Client: The target is a Ribonuclease J C-terminal domain-containing protein from the Parcubacteria group: MVDGLGIGDVGEVVLRDRHMLARDGMFVIVVVIDRKTGQVKGSPDIISRGFVYLRESKELLRDTRRKVIEIVNRAASSGGTVNWSYIKDEIRNKIGQFLYTKTKRRPIILPVIIEV

The starting design is a 93-residue minibinder: QDASFAFDLEVERRGDKYILKLEISASRSAEKFIRYLKELLSRIVDRKFVFVVTNPDGSFVARYEREFPKDDIRKVKEELKKIVEKIDEILNQ

Structure prediction before any mutation:
Amino acid sequence: MVDGLGIGDVGEVVLRDRHMLARDGMFVIVVVIDRKTGQVKGSPDIISRGFVYLRESKELLRDTRRKVIEIVNRAASSGGTVNWSYIKDEIRNKIGQFLYTKTKRRPIILPVIIEV
Amino acid sequence: QDASFAFDLEVERRGDKYILKLEISASRSAEKFIRYLKELLSRIVDRKFVFVVTNPDGSFVARYEREFPKDDIRKVKEELKKIVEKIDEILNQ
Repeated sequence: MVDGLGIGDVGEVVLRDRHMLARDGMFVIVVVIDRKTGQVKGSPDIISRGFVYLRESKELLRDTRRKVIEIVNRAASSGGTVNWSYIKDEIRNKIGQFLYTKTKRRPIILPVIIEV
Repeated sequence: QDASFAFDLEVERRGDKYILKLEISASRSAEKFIRYLKELLSRIVDRKFVFVVTNPDGSFVARYEREFPKDDIRKVKEELKKIVEKIDEILNQ
């Protein structure tokens, strides 16, 4: 669920979403997974708009990618049936908190997992 | 009280293709939101790939669904970039 987002004149929902996105932006985090190992392949790709802080901090992006890799690979190492919905929620929650701690911003985070 | 919308992006591997899905749902299931959700999603992606899914509990999602070749993951990423740009344009107007 995207907190407080809305667009246009369909009542209060759209107006609230407009205000939130104009303030803190959006992160799409693309994670490529090797199907055989369940491990992250390469480095996660971050597609962002409206999050000014990222343009100024390569360290923040590097740390974000590292944390995403850790979350995914830890889940793969547990050996059980992989629940991608749960892993996406973990990314959303932990990256959201990390970014808030560092920047005091709460962008919308949309994780995307691609199995290859 | 305000209703909120949830966006979900998913890429499903299906044989030799990737299926990119973008869904928008509302926190409250009201028929008045069906048209709105479809119109919202149609501003983000090509309308001809947009449709409504009604769940057994009476809730709705607007869904965009499009196929991409497995050997060209870059096209999936390019579409994701376009989606993000469109959402940003709509919400910063």

What does the site look like?

Consultant: The target's strands offer a hydrophobic surface, including V28, I47, L110, V112 and I114, bordered by charged D45, R49 and K88. The binder covers it with its first strand and second helix. None of these binders has been made or assayed; structures and outcomes alike are computed.

Client: Take A3V+R43Y. Binder loop residue A3 rests on target V13, while R43, in the first helix, has no lasting target contact. Is predicted binding tighter or looser?

Consultant: Looser, so the start remains the running best. The binder shifts, its V3 only grazes target V13, and its Y43 finds no partner. Branched valine may fit poorly, or tyrosine may disturb the helix.

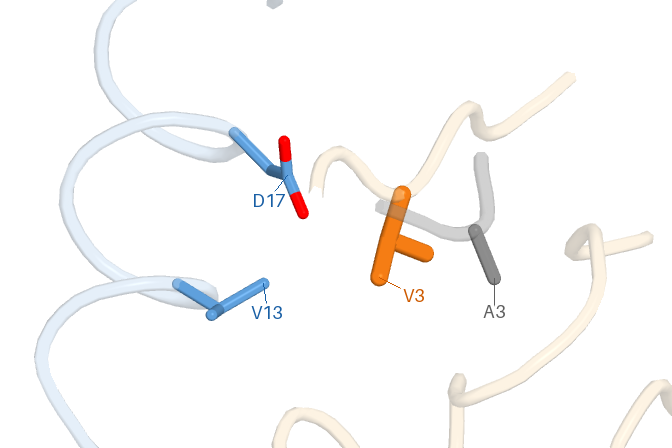
A3V beside target V13 and D17, with the old side chain gray, the new one orange and target residues blue. The close-ups each come from a single predicted structure, whose polar contacts are dashed; only those that persist from model to model count as bonds in the text.

Client: In the binder's first strand, F5 skims target V14 and D17, and A6 has no regular contact. Does the F5Y+A6N variant lose affinity?

Consultant: No, predicted affinity is preserved, though the pair isn't kept. Binder Y5 lies against target V13 and D17, while N6 stays unengaged. The closer aromatic contact brings no evident net benefit.

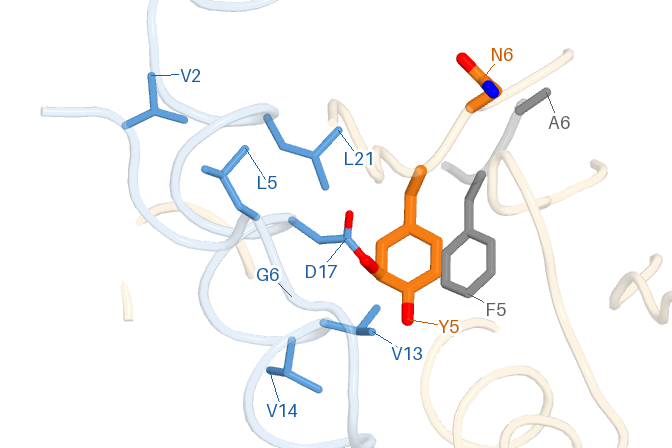
F5Y+A6N with target residues including V13, V14 and D17.

Client: Binder R13, in the first strand, lies against the similarly charged target R35 and hydrogen-bonds to the V116 backbone. K81, in the binder's second helix, meets target I47. Is R13K+K81Y predicted to be the better binder?

Consultant: No, predicted comparable, so the start stays. In a shifted pose, binder K13 only brushes target R35, E115 and V116, while Y81 retains the I47 contact. Lysine keeps the positive charge, so some repulsion probably persists.

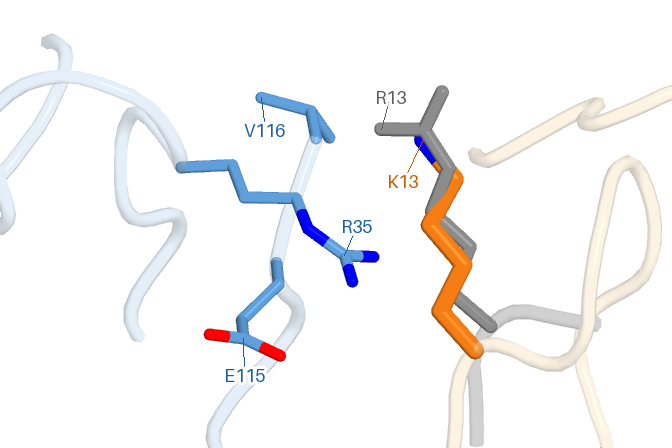
R13K with target R35, E115 and V116.

Client: Y36, in the binder's first helix, touches target V14, and L91, in its second, touches target L21. Does Y36F+L91D confer improved recognition?

Consultant: No, predicted recognition worsens, and the pair is dropped. The binder moves and its F36 disengages, while its D91 still meets target L21. Placing a carboxylate against leucine is plausibly costly, though either replacement could contribute.

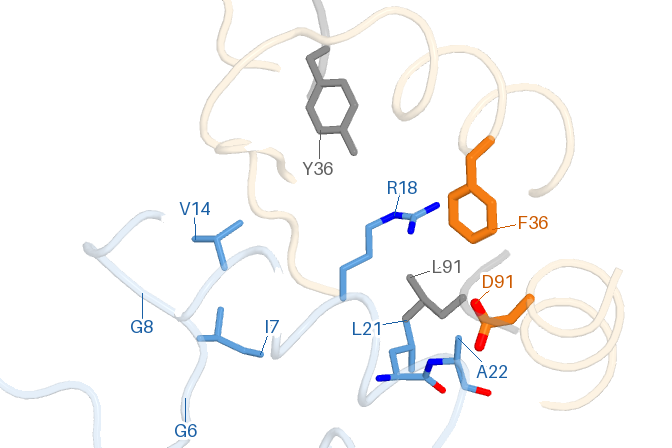
Y36F+L91D with target residues including V14, R18 and L21.

Client: In R43F+I73G, binder R43 has no steady partner, while I73, in the second helix, nestles against target V32 and I114. Tighter or looser binding?

Consultant: Far looser, by prediction, so neither is kept. No reliable bound arrangement emerges, leaving no contacts to describe. Glycine removes a hydrophobic side chain and tends to destabilize helices, a likely cause. Still, both variants with an aromatic at binder position 43 fare badly, so that replacement may share the blame.

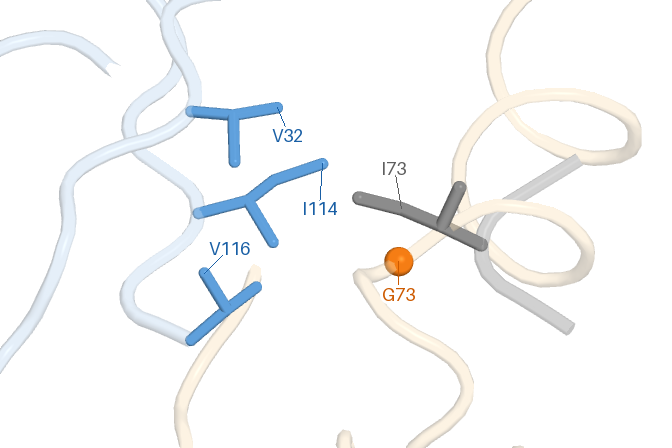
I73G with target V32, I114 and V116.

Client: Late in the binder's second helix, I87 contacts target M26 and I90 has no consistent partner. Does I87L+I90Y lose affinity?

Consultant: No, computed affinity is preserved, and the start stands. Binder L87 still meets target M26, Y90 remains free, and a shift brings binder L91 against target R18. Leucine probably does the same hydrophobic job as isoleucine.

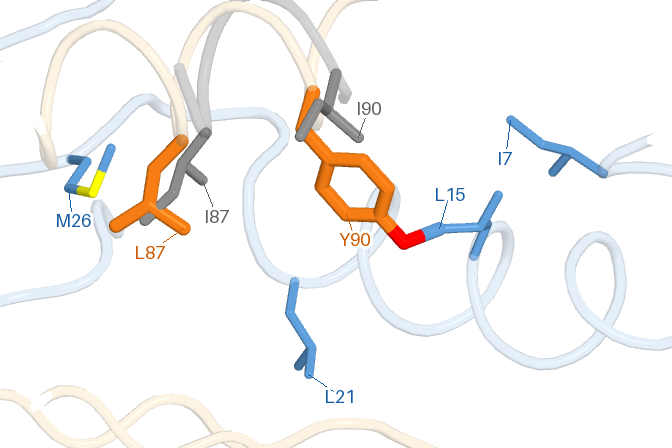
I87L+I90Y with target I7, L15, L21 and M26.

Client: Y36K+L91F revisits the binder residues touching target V14 and L21. Is this variant predicted to bind better?

Consultant: No, predicted comparable, and it isn't adopted. The pose changes, binder K36 has no stable contact, and F91 sits against target L21. Since losing the Y36 contact is tolerated here, aspartate at 91 looks the likelier cause of the earlier setback.

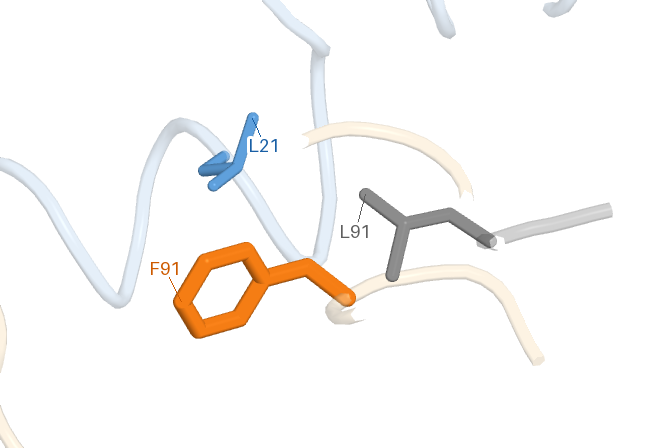
L91F beside target L21, with the old binder overlaid on the new pose.

Client: Consider F5M+V84A. Binder F5 skims target V14 and D17, while V84, in the second helix, presses against target M26, V28, I47 and R49. Does recognition improve?

Consultant: Yes, predicted recognition improves, and this becomes the running best. Binder A84 only lightly touches those neighbors. In the shifted pose, binder M5 and A3 form backbone hydrogen bonds with target V13 and L15, respectively. Binder A3 also leans on that leucine, and D2 on target V14. A smaller residue at 84 may let the binder resettle, or flexible methionine may ease backbone pairing; the effects aren't separated.

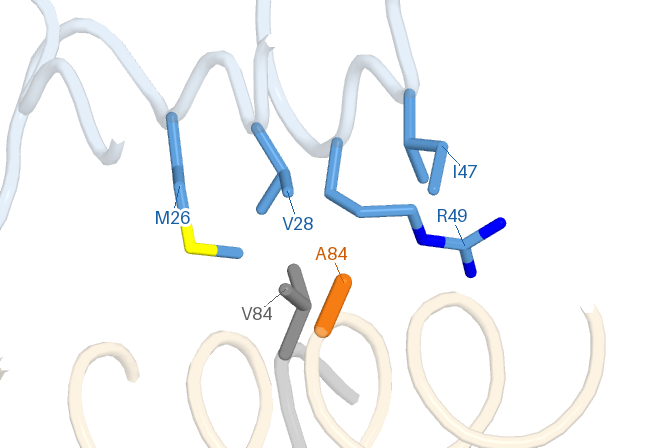
V84A with target M26, V28, I47 and R49.

Client: On that background comes Q1F+L80F. The binder's terminal Q1 grazes target L15, and L80, in the second helix, sits on target V30 and V112. Tighter or looser?

Consultant: Much looser in the prediction, so the pair is discarded. Binder F1 brushes target R16, and F80 keeps target V112 but loses V30. As the pose moves, binder R13 regains its hydrogen bond to target V116, and D2 leaves target V14. The ring at 80 may be too bulky for leucine's space.

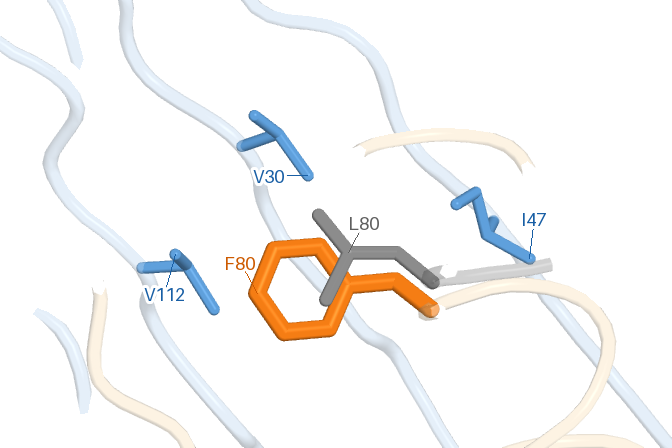
L80F with target V30, I47 and V112.

Client: In the binder's first strand, E10 hardly reaches target K88, while V11 lies against target V112 and I114. Does E10M+V11L lose affinity?

Consultant: Yes, predicted affinity falls sharply, and neither is retained. Binder M10 remains marginal, and L11 holds only target I114. The binder shifts, and its D2 and A3 lose their hold on target V14 and L15. Compact, strand-favoring valine probably fits better than leucine, although E10M may also matter.

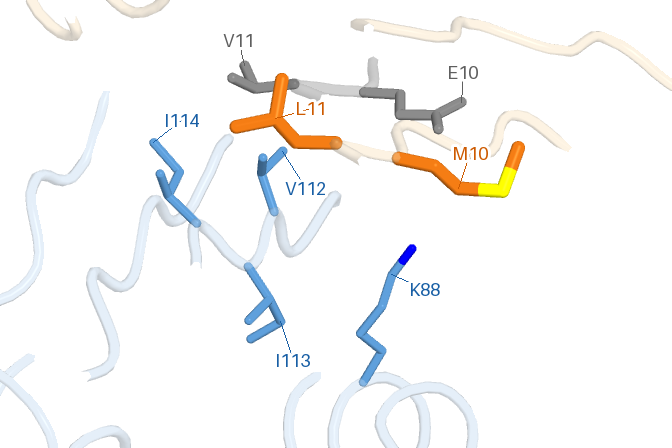
E10M+V11L with target K88, V112, I113 and I114.

Client: Binder F33, in the first helix, contacts target M20, and I87 contacts target M26. Is F33V+I87F predicted to be the better binder?

Consultant: No, predicted comparable, so the running best stays. Binder V33 just reaches target V10, and F87 keeps the M26 contact. The pose shifts and those D2 and A3 contacts disappear again, suggesting that the binder can manage without them.

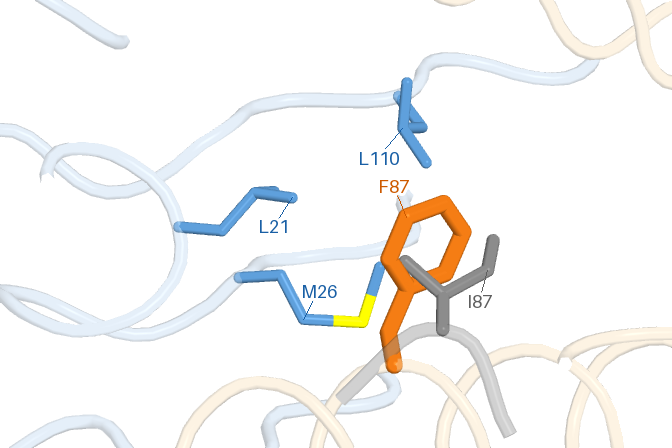
I87F with target L21, M26 and L110.

Client: Binder S25, in the second strand, grazes target I7, and F33 rests on target M20. Does S25D+F33L confer improved recognition?

Consultant: No; predicted recognition is essentially unaffected, and nothing is carried forward. Binder D25 has no lasting partner, and L33 skims target V13. Another shift removes the same D2 and A3 contacts. The ring at binder position 33 appears dispensable.

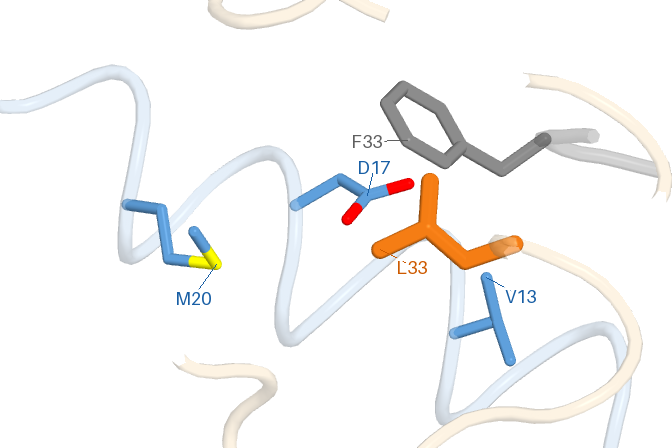
F33L with target V13, D17 and M20.

Client: Binder R13 now only brushes target R35, E115 and V116, and V76, in the second helix, grazes target I114. Tighter or looser after R13Y+V76A?

Consultant: Predicted binding is far looser, so the running best holds. In an altered pose, binder Y13 lies against target R35, and A76 loses touch. These modest contact changes don't explain so large a drop.

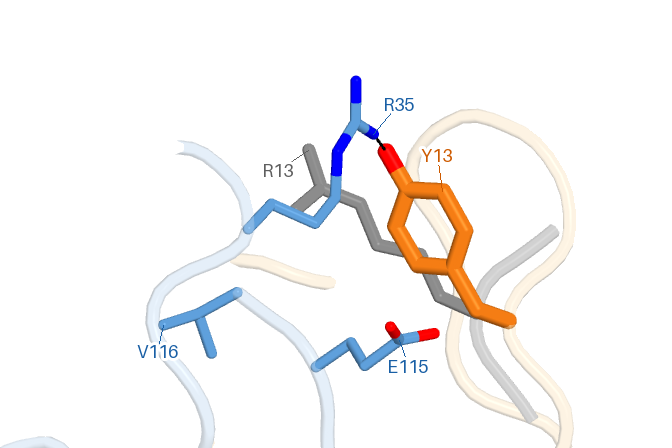
R13Y with target R35, E115 and V116.

Client: Along the binder's second helix, K81 touches target I47 and D88 touches target R49. Does K81E+D88S lose affinity?

Consultant: No, it gains predicted affinity and becomes the running best. Binder E81 keeps the I47 contact and adds a salt bridge to target R49, which binder S88 also touches. Binder E85 eases away from R49, and D2 and A3 stop resting on target V14 and L15. Swapping a positive charge for a negative one beside arginine is a plausible reason, but serine's share is unknown.

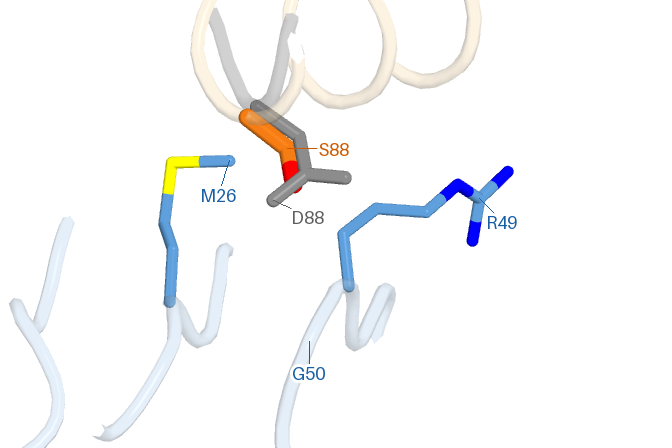
D88S with target M26, R49 and G50.

Client: Binder S59, in the fourth strand, has no steady target contact, and E85, in the second helix, now just skims target R49. Is S59G+E85D predicted to bind better?

Consultant: No, predicted comparable, and it is set aside. Binder G59 stays unengaged, while D85 forms a salt bridge with target R49 in a shifted pose. With binder E81 already available, another bridge to that arginine may add little.

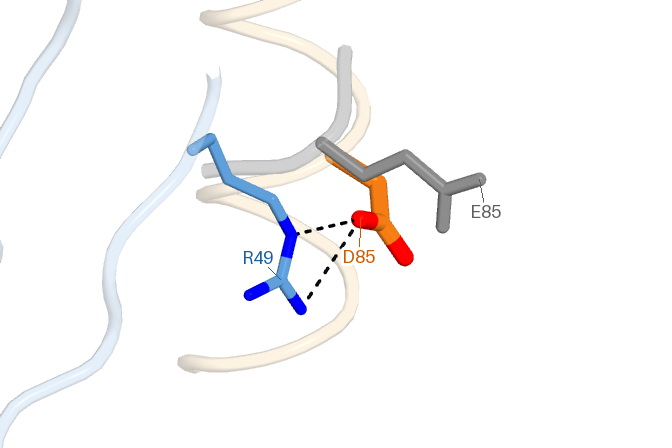
E85D with target R49.

Client: Take S4Q+L9T. Binder loop residue S4 brushes target L5, E12 and V13. L9, in the first strand, covers target V28, L110 and V112, and its backbone hydrogen-bonds to target K88. Does recognition improve?

Consultant: No, modelled recognition worsens, so the pair is dropped. Binder Q4 disengages. T9 loses target V28 but keeps the rest and adds a hydrogen bond to the target's P111 backbone. As the binder shifts, its F7 gains target R92 and I108, but its V11 and L80 lose target V112 and V30, respectively. The new contacts apparently can't repay the lost hydrophobic packing.

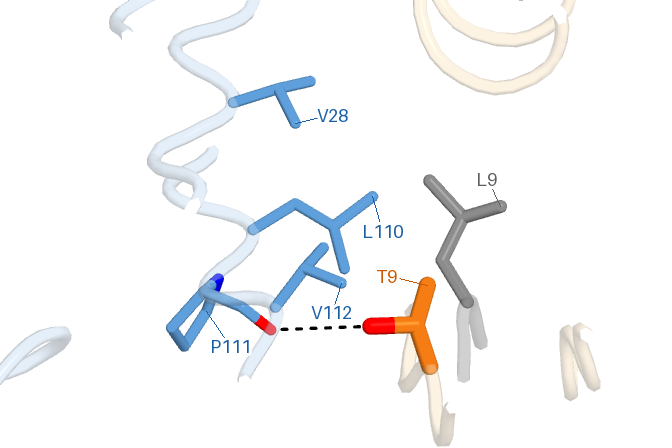
L9T with target V28, L110, P111 and V112.

Client: Binder loop residue D2 lightly touches target L5 and R16, and strand residue A6 now rests on target E12. Tighter or looser after D2T+A6Y?

Consultant: Neither, really, by prediction, so the running best is unchanged. Binder T2 has no regular contact, and Y6 only grazes target M1 and V2. These peripheral side chains seem to contribute little.

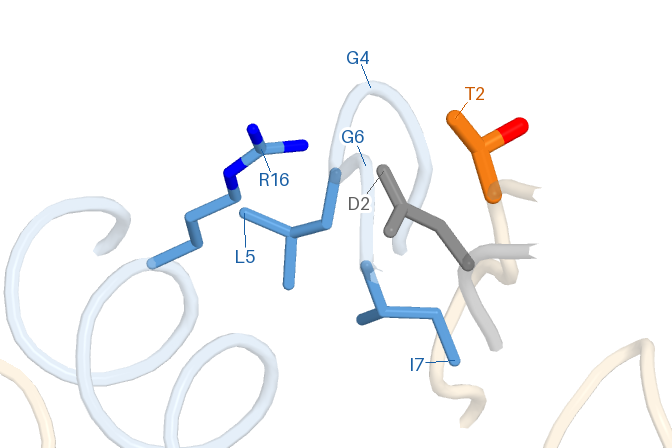
D2T with target residues including L5 and R16.

Client: In the binder's first strand, F7 lies on target V13 and L110, beside L9 on target V28, L110 and V112. Does F7Y+L9F lose affinity?

Consultant: Yes, predicted affinity is lost, and neither is kept. Binder Y7 trades target V13 for I108, while F9 retains leucine's contacts. The pose shifts, bringing binder S4 onto target H19 and taking L80 off target V30. A larger residue at 9 may prop the helix away, though the added hydroxyl at 7 could also be responsible.

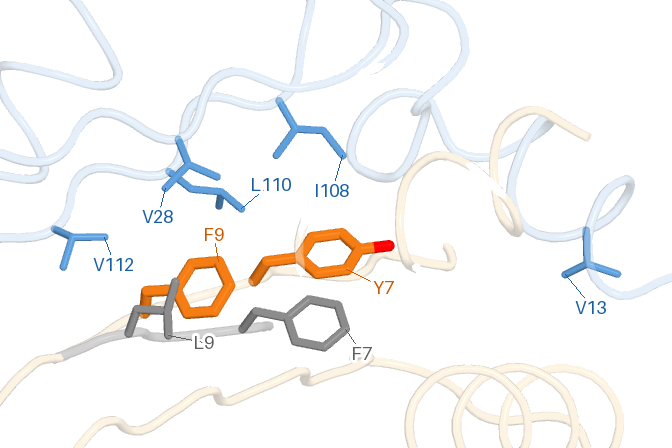
F7Y+L9F with target V13, V28, I108, L110 and V112.

Client: Which design is best overall?

Consultant: The one carrying F5M+K81E+V84A+D88S, which has a confidently modelled interface and is predicted to bind far better than the start: QDASMAFDLEVERRGDKYILKLEISASRSAEKFIRYLKELLSRIVDRKFVFVVTNPDGSFVARYEREFPKDDIRKVKEELEKIAEKISEILNQ

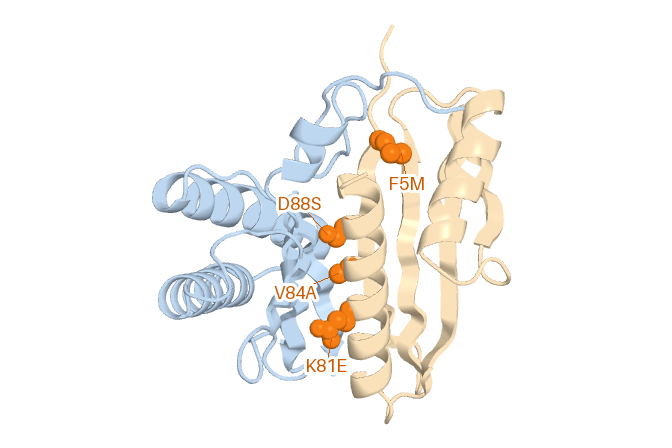
The whole final complex, with the target pale blue, the binder pale orange and side chains that differ from the start as orange spheres.

Client: So what does this target want from a binder?

Consultant: The predictions favor a closely fitted aliphatic center: binder L9 on target V28, L110 and V112, V11 on V112 and I114, I73 on I114, and L80 on V30 and V112. Binder F7 and Y18 flank it with aromatic rings. They also favor methionine at 5, whose backbone pairs with target V13, together with a small alanine at 84.

Around the edge, they favor complementary charges: binder D8 with target K88 and R92, binder K77 with target D45, and binder E81, accompanied by S88, with target R49. Binder positions 2, 6 and 33 appear tolerant, while 87 and 91 accept other hydrophobic side chains.

They argue against extra bulk at binder positions 9, 11 and 80, threonine at 9, glycine at 73, aspartate at 91, and the pairs R13Y+V76A and A3V+R43Y. Because every replacement comes with a partner, each single-position preference remains an inference.